# Mutating a minibinder against a DUF2249 protein

A histidine on a loop, just ahead of a proline-rich helical turn, marks the binding site on this DUF2249 domain-containing protein from Sulfuricurvum. Nearby, two target helices present a mix of hydrophobic and charged side chains.

Target sequence: MILLDIREYDHPVPLEMAVNAFKKLSGDEIVHMIHRREPIPLFEIIVKNDGRYLSVMEREDLWHIYFTRSSAVKLEHEHV

Starting minibinder, 69 residues: MKEKSEKERILEEAVDLFLEGNIEKLEEFLVKHEPSFAKVIERTKKKNISSESLRFAYLEAFAEYLGLI

In silico complex, binder last:
Amino acid sequence: MILLDIREYDHPVPLEMAVNAFKKLSGDEIVHMIHRREPIPLFEIIVKNDGRYLSVMEREDLWHIYFTRSSAVKLEHEHV
Amino acid sequence: MKEKSEKERILEEAVDLFLEGNIEKLEEFLVKHEPSFAKVIERTKKKNISSESLRFAYLEAFAEYLGLI
Repeated sequence: MILLDIREYDHPVPLEMAVNAFKKLSGDEIVHMIHRREPIPLFEIIVKNDGRYLSVMEREDLWHIYFTRSSAVKLEHEHV
Repeated sequence: MKEKSEKERILEEAVDLFLEGNIEKLEEFLVKHEPSFAKVIERTKKKNISSESLRFAYLEAFAEYLGLI
């Protein structure tokens, strides 16, 4: 699982970094992105390019986004 | 839910144009929906950044205008 914490960056850097990470994915790789808000434009891009994602809000200003190009890998968030 | 708001449909079309890579078509679409966006485009172009980076900046700013982020 590839960690991508973009909470310190401002627009448009978070989206650009996330899309570049998505393009580099292969096999069953998963990106775990940490963001201060829900990245709606990213989800549209992922879905339109046959990707899959899971979005989880842990708390206000703390979002976990998991995305992959794999059709098979399970996307899940563990709270431990 | 499956319900997609008008704002979400507009963003989806903007993403389609973003993915096409035709920056002029994207710019025309954004200004059509938000005329004040012409100033955002003008200001951003003066930063002398790549066409790809411009498209990312447009998409993020537009999603913000729509209230989706």

All structures and outcomes here are computed predictions, not laboratory measurements. The binder's helix 1 lies against target E44, I45 and K48, while its helix 4 meets target residues from H11 to K23, along with P41. Each design is made from the running best and compared with it, and only improvements are carried forward.

1. Binder S53, in helix 4, hydrogen-bonds to target E16. Does S53K favour predicted binding or disfavour it? Neither, it seems. The lysine forms a salt bridge with E16, apparently exchanging one polar interaction for another of similar worth.

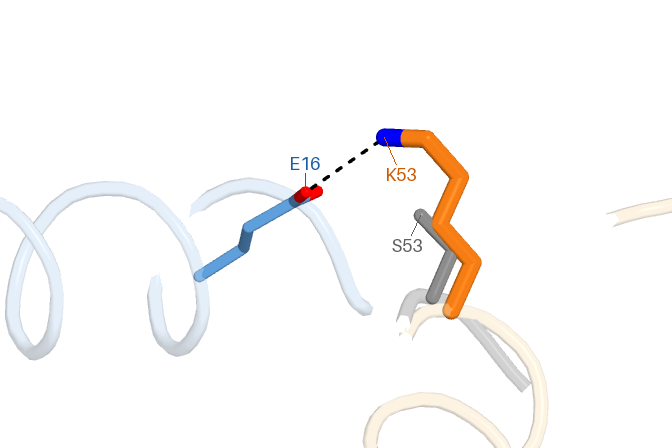
S53K beside target E16, with the old side chain gray, the new one orange and target residues blue. Throughout, dashed lines are the polar contacts of just the one model drawn; the description keeps to bonds found in a majority of the models.

2. Binder F56, in helix 4, rests against target L15, E16 and V19. In which direction does predicted binding move with F56W? Sharply downward. The binder can no longer be placed reliably, so the new contacts are unknown. Tryptophan's double ring may be too bulky for this spot.

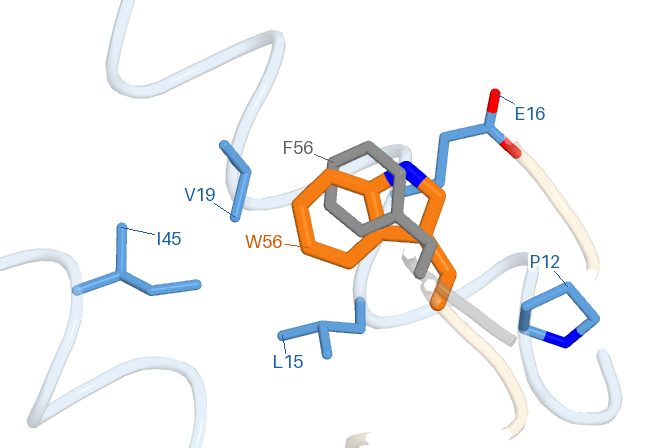
F56W with target P12, L15, E16, V19 and I45.

3. F56Y adds a hydroxyl to the same binder ring over target L15, E16 and V19. Does it impair modelled binding? No, binding is left essentially intact. Tyrosine keeps those contacts, suggesting that a six-membered aromatic ring fits with or without the hydroxyl.

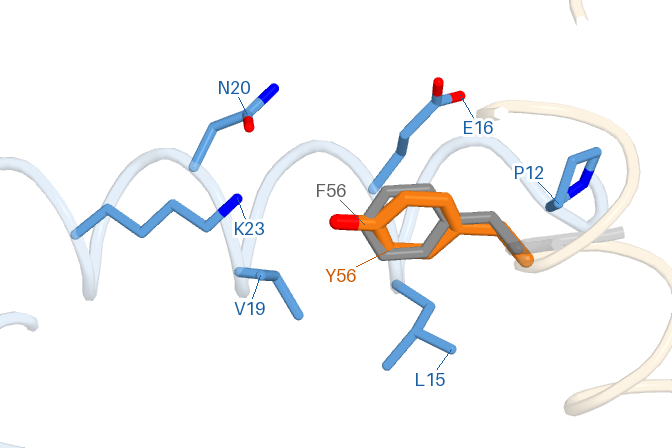
F56Y with target L15, E16, V19 and their neighbours.

4. Binder A63, in helix 4, sits against target P41. Would A63S make the binder better? Probably not; the prediction looks unchanged. Serine still touches P41 and is presumably small enough to use the same space.

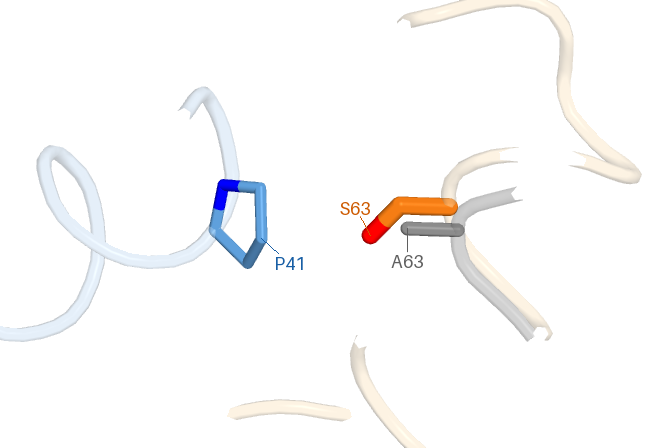
A63S beside target P41.

5. F56N puts a small amide in place of the binder ring that covers target L15, E16 and V19. Is this a favourable change for binding? No, it is predicted to be unfavourable. No dependable arrangement of the complex emerges. Asparagine probably cannot cover the hydrophobic surface as phenylalanine and tyrosine do.

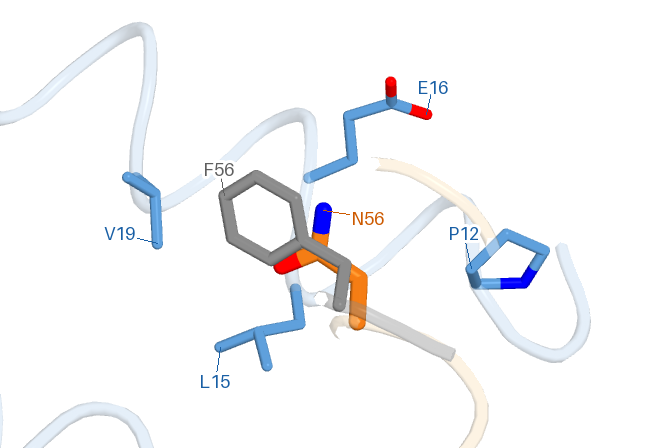
F56N with target P12, L15, E16 and V19.

6. Binder K4, in the opening loop, forms a salt bridge with target E44. Does K4Y favour computed binding or disfavour it? Neither, apparently. Tyrosine makes no lasting contact with the target, so the lost bridge probably contributes little, as is common for charge pairs exposed to water.

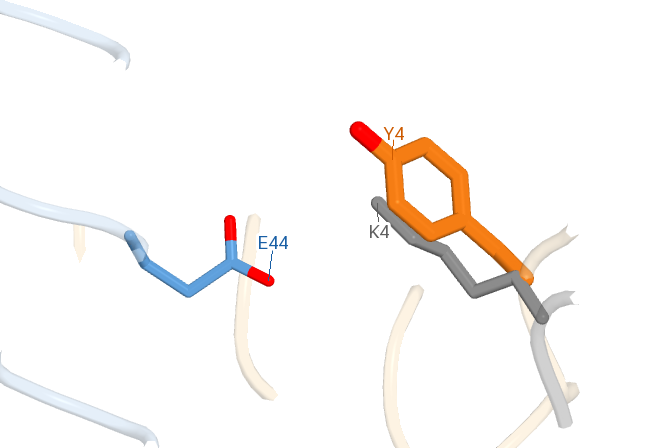
K4Y with target E44.

7. S53R replaces the binder serine that hydrogen-bonds to target E16. Which way does predicted binding move? Nowhere; it stays about flat. Arginine, like lysine, forms a salt bridge with E16. The cost of stripping water from the charges may offset their attraction.

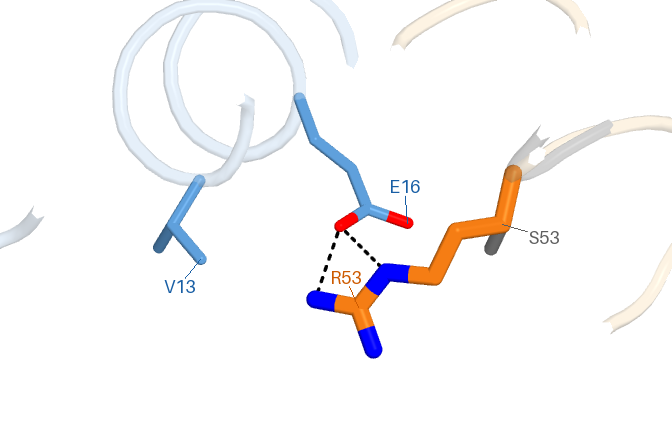
S53R with target V13 and E16.

8. Binder I69, at the tip of the C-terminal loop, lies against target R37 and I40. Does I69Q impair binding? No, it improves predicted binding, and this design becomes the running best. Glutamine keeps target R37 and trades I40 for P39 and P41, while binder L68 settles onto target I40. A polar end residue may let the tail sit better, leaving the hydrophobic contact to leucine.

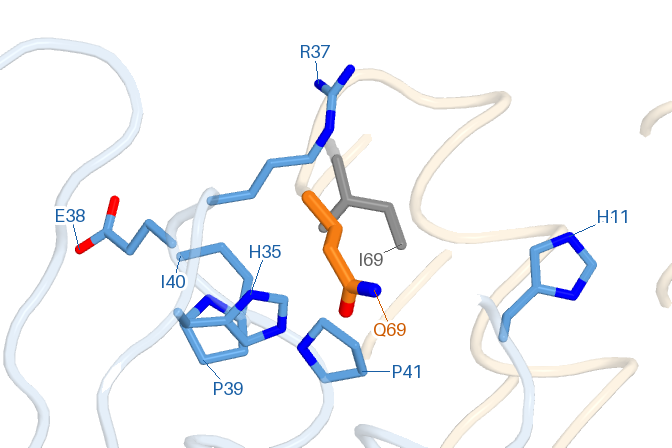
I69Q with target R37, P39, I40, P41 and nearby residues.

9. Binder V15, in helix 1, nestles against target E44, I45 and K48. Would V15G make the binder better? Probably not; the prediction looks far worse. The binder's placement becomes uncertain. Glycine removes the hydrophobic side chain and tends to destabilise helices, and either effect could be responsible.

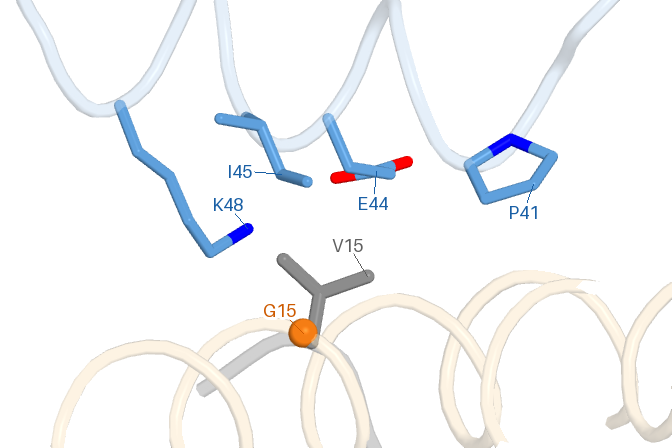
V15G with target P41, E44, I45 and K48.

10. Binder E64, in helix 4, only grazes target H11. Is E64Y favourable for binding? Yes, the predicted gain is large, and it joins I69Q in the running best. Tyrosine itself merely brushes target H11 and R37, so its contacts do not explain the gain. Elsewhere, binder E60 gains a hydrogen bond to target H11, and binder E52 comes near the like charge of target E16. Helix 4 may be seated better overall.

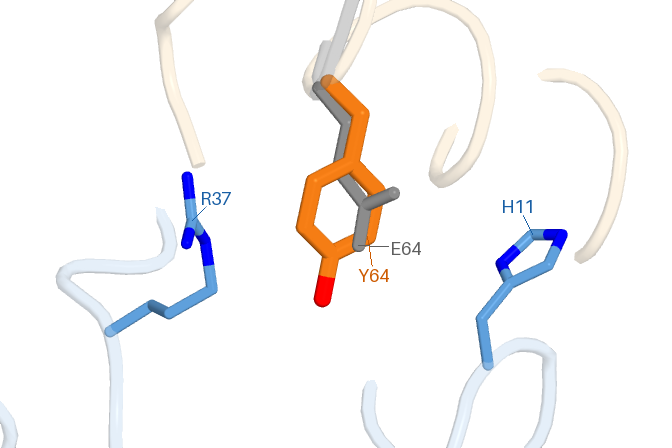
E64Y with target H11 and R37.

11. Binder L68, in the tail, leans on target I40. Does L68F favour modelled binding or disfavour it? It disfavours it. Phenylalanine still meets I40, and binder Y64 now presses on target H11, but binder L11 loses target P41 and binder Q69 loses target P39. The larger ring seems to disturb the surrounding fit.

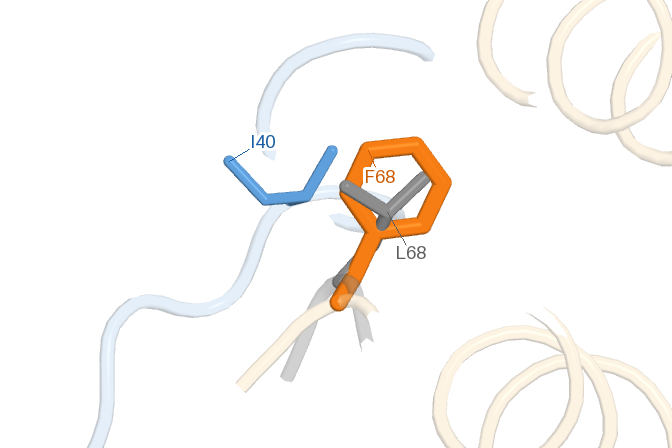
L68F beside target I40.

12. Binder E60, in helix 4, lies against target H11, P12, P14 and L15, hydrogen-bonding to H11 and the backbone of L15. In which direction does computed binding move with E60V? Steeply downward. Valine touches target H11, P12 and L15 but makes neither bond, and binder helix 1 loses contacts with target I40, P41 and E44. Binder F56 reaches target P12 and binder Y64 hydrogen-bonds to target R37, yet these apparently cannot replace the carboxylate's anchoring.

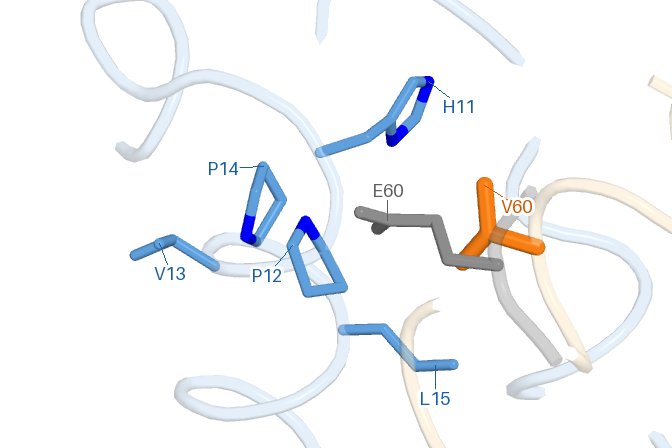
E60V with target H11, P12, V13, P14 and L15.

13. Binder I49, in a loop, has no consistent contact with the target. Does I49V impair binding? No, predicted binding holds about level. Valine does not engage the target either, which probably explains why the small trim is tolerated.

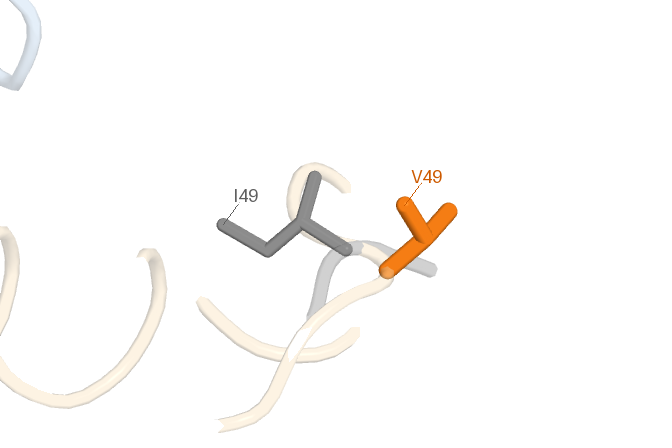
I49V, with no target residue near enough to draw.

14. Binder A38, in helix 3, also lacks a stable target contact. Would A38K make the binder better? Probably not; it is predicted to do about the same. Despite its length and charge, lysine finds no lasting partner on the target.

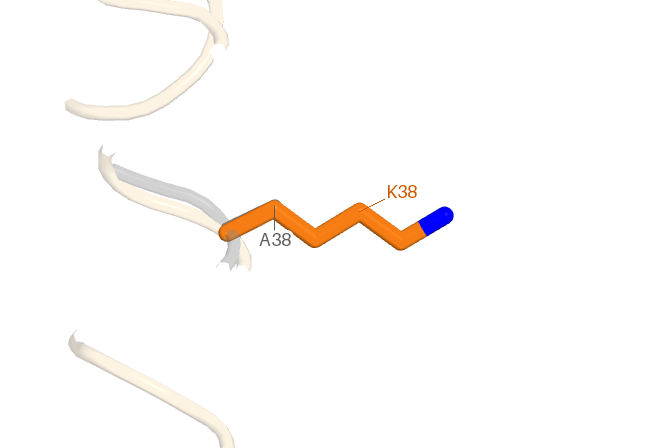
A38K, with no target residue close enough to show.

15. Binder L59, in helix 4, touches both target L15 and P41. Is L59Y a favourable change for binding? No, it is predicted to be strongly unfavourable. Tyrosine keeps both contacts, adds target I45 and hydrogen-bonds to the backbone of P41. However, the binder shifts: its L11 leaves target I40 and P41 for E44, its E12 loses packing against E44, and its Y64 meets P41. The ring probably pushes the binder out of a better fit.

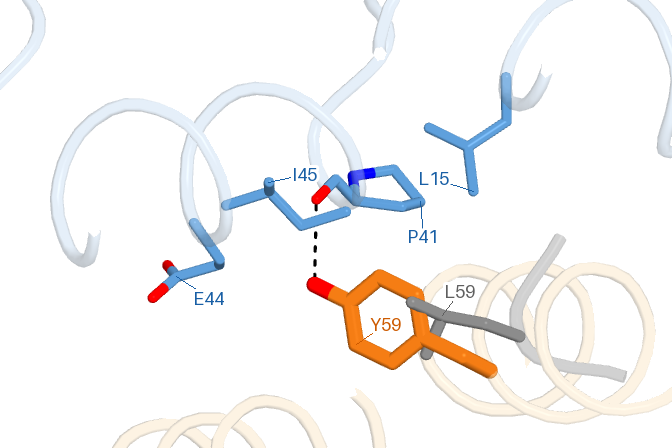
L59Y with target L15, P41, E44 and I45.

16. Binder A61, in helix 4, makes only glancing contact with target H11. Does A61R favour predicted binding or disfavour it? It disfavours it. Arginine lies against H11, and binder E52 is no longer near the like charge of target E16. Both changes sound helpful, so the contacts leave this loss unexplained.

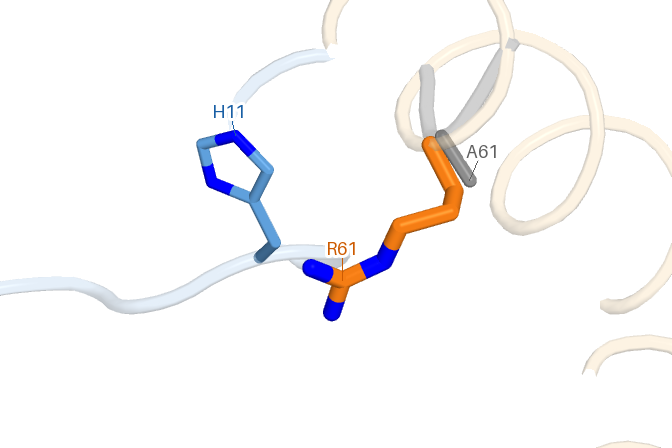
A61R beside target H11.

The best design overall carries I69Q and E64Y. It is predicted to bind far better than the starting design, with a confidently modelled interface.

Final sequence: MKEKSEKERILEEAVDLFLEGNIEKLEEFLVKHEPSFAKVIERTKKKNISSESLRFAYLEAFAYYLGLQ

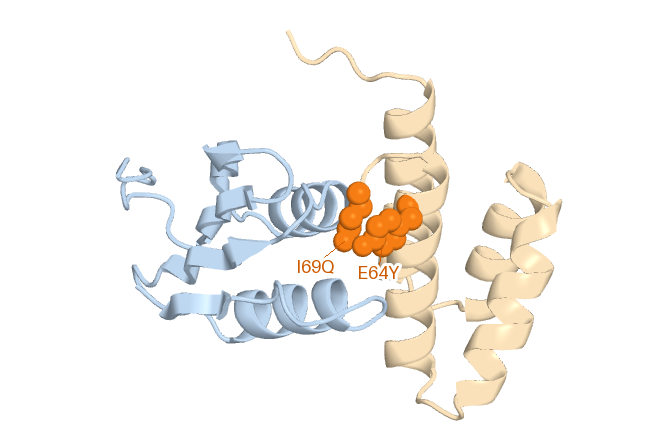
The final complex, with the target pale blue, the binder pale orange and the mutated binder side chains Y64 and Q69 as orange spheres.

For this target, the predictions favour a closely fitted hydrophobic centre. On the binder, that means valine at 15 against target E44, I45 and K48, phenylalanine or tyrosine at 56 over target L15 and V19, and leucine at 59 between target L15 and P41. They also favour glutamate at binder position 60, hydrogen-bonded to target H11 and the L15 backbone. Toward the binder's C-terminus, they prefer tyrosine at 64, leucine at 68 on target I40, and glutamine at 69 on target P39 and P41.

The binder mutations to avoid, by these predictions, are those that add too much bulk (F56W, L59Y, L68F) or strip away packing or hydrogen bonds (V15G, F56N, E60V), along with A61R beside target H11. A new salt bridge from binder position 53 brings no expected gain, and neither do the mutations tried away from the interface.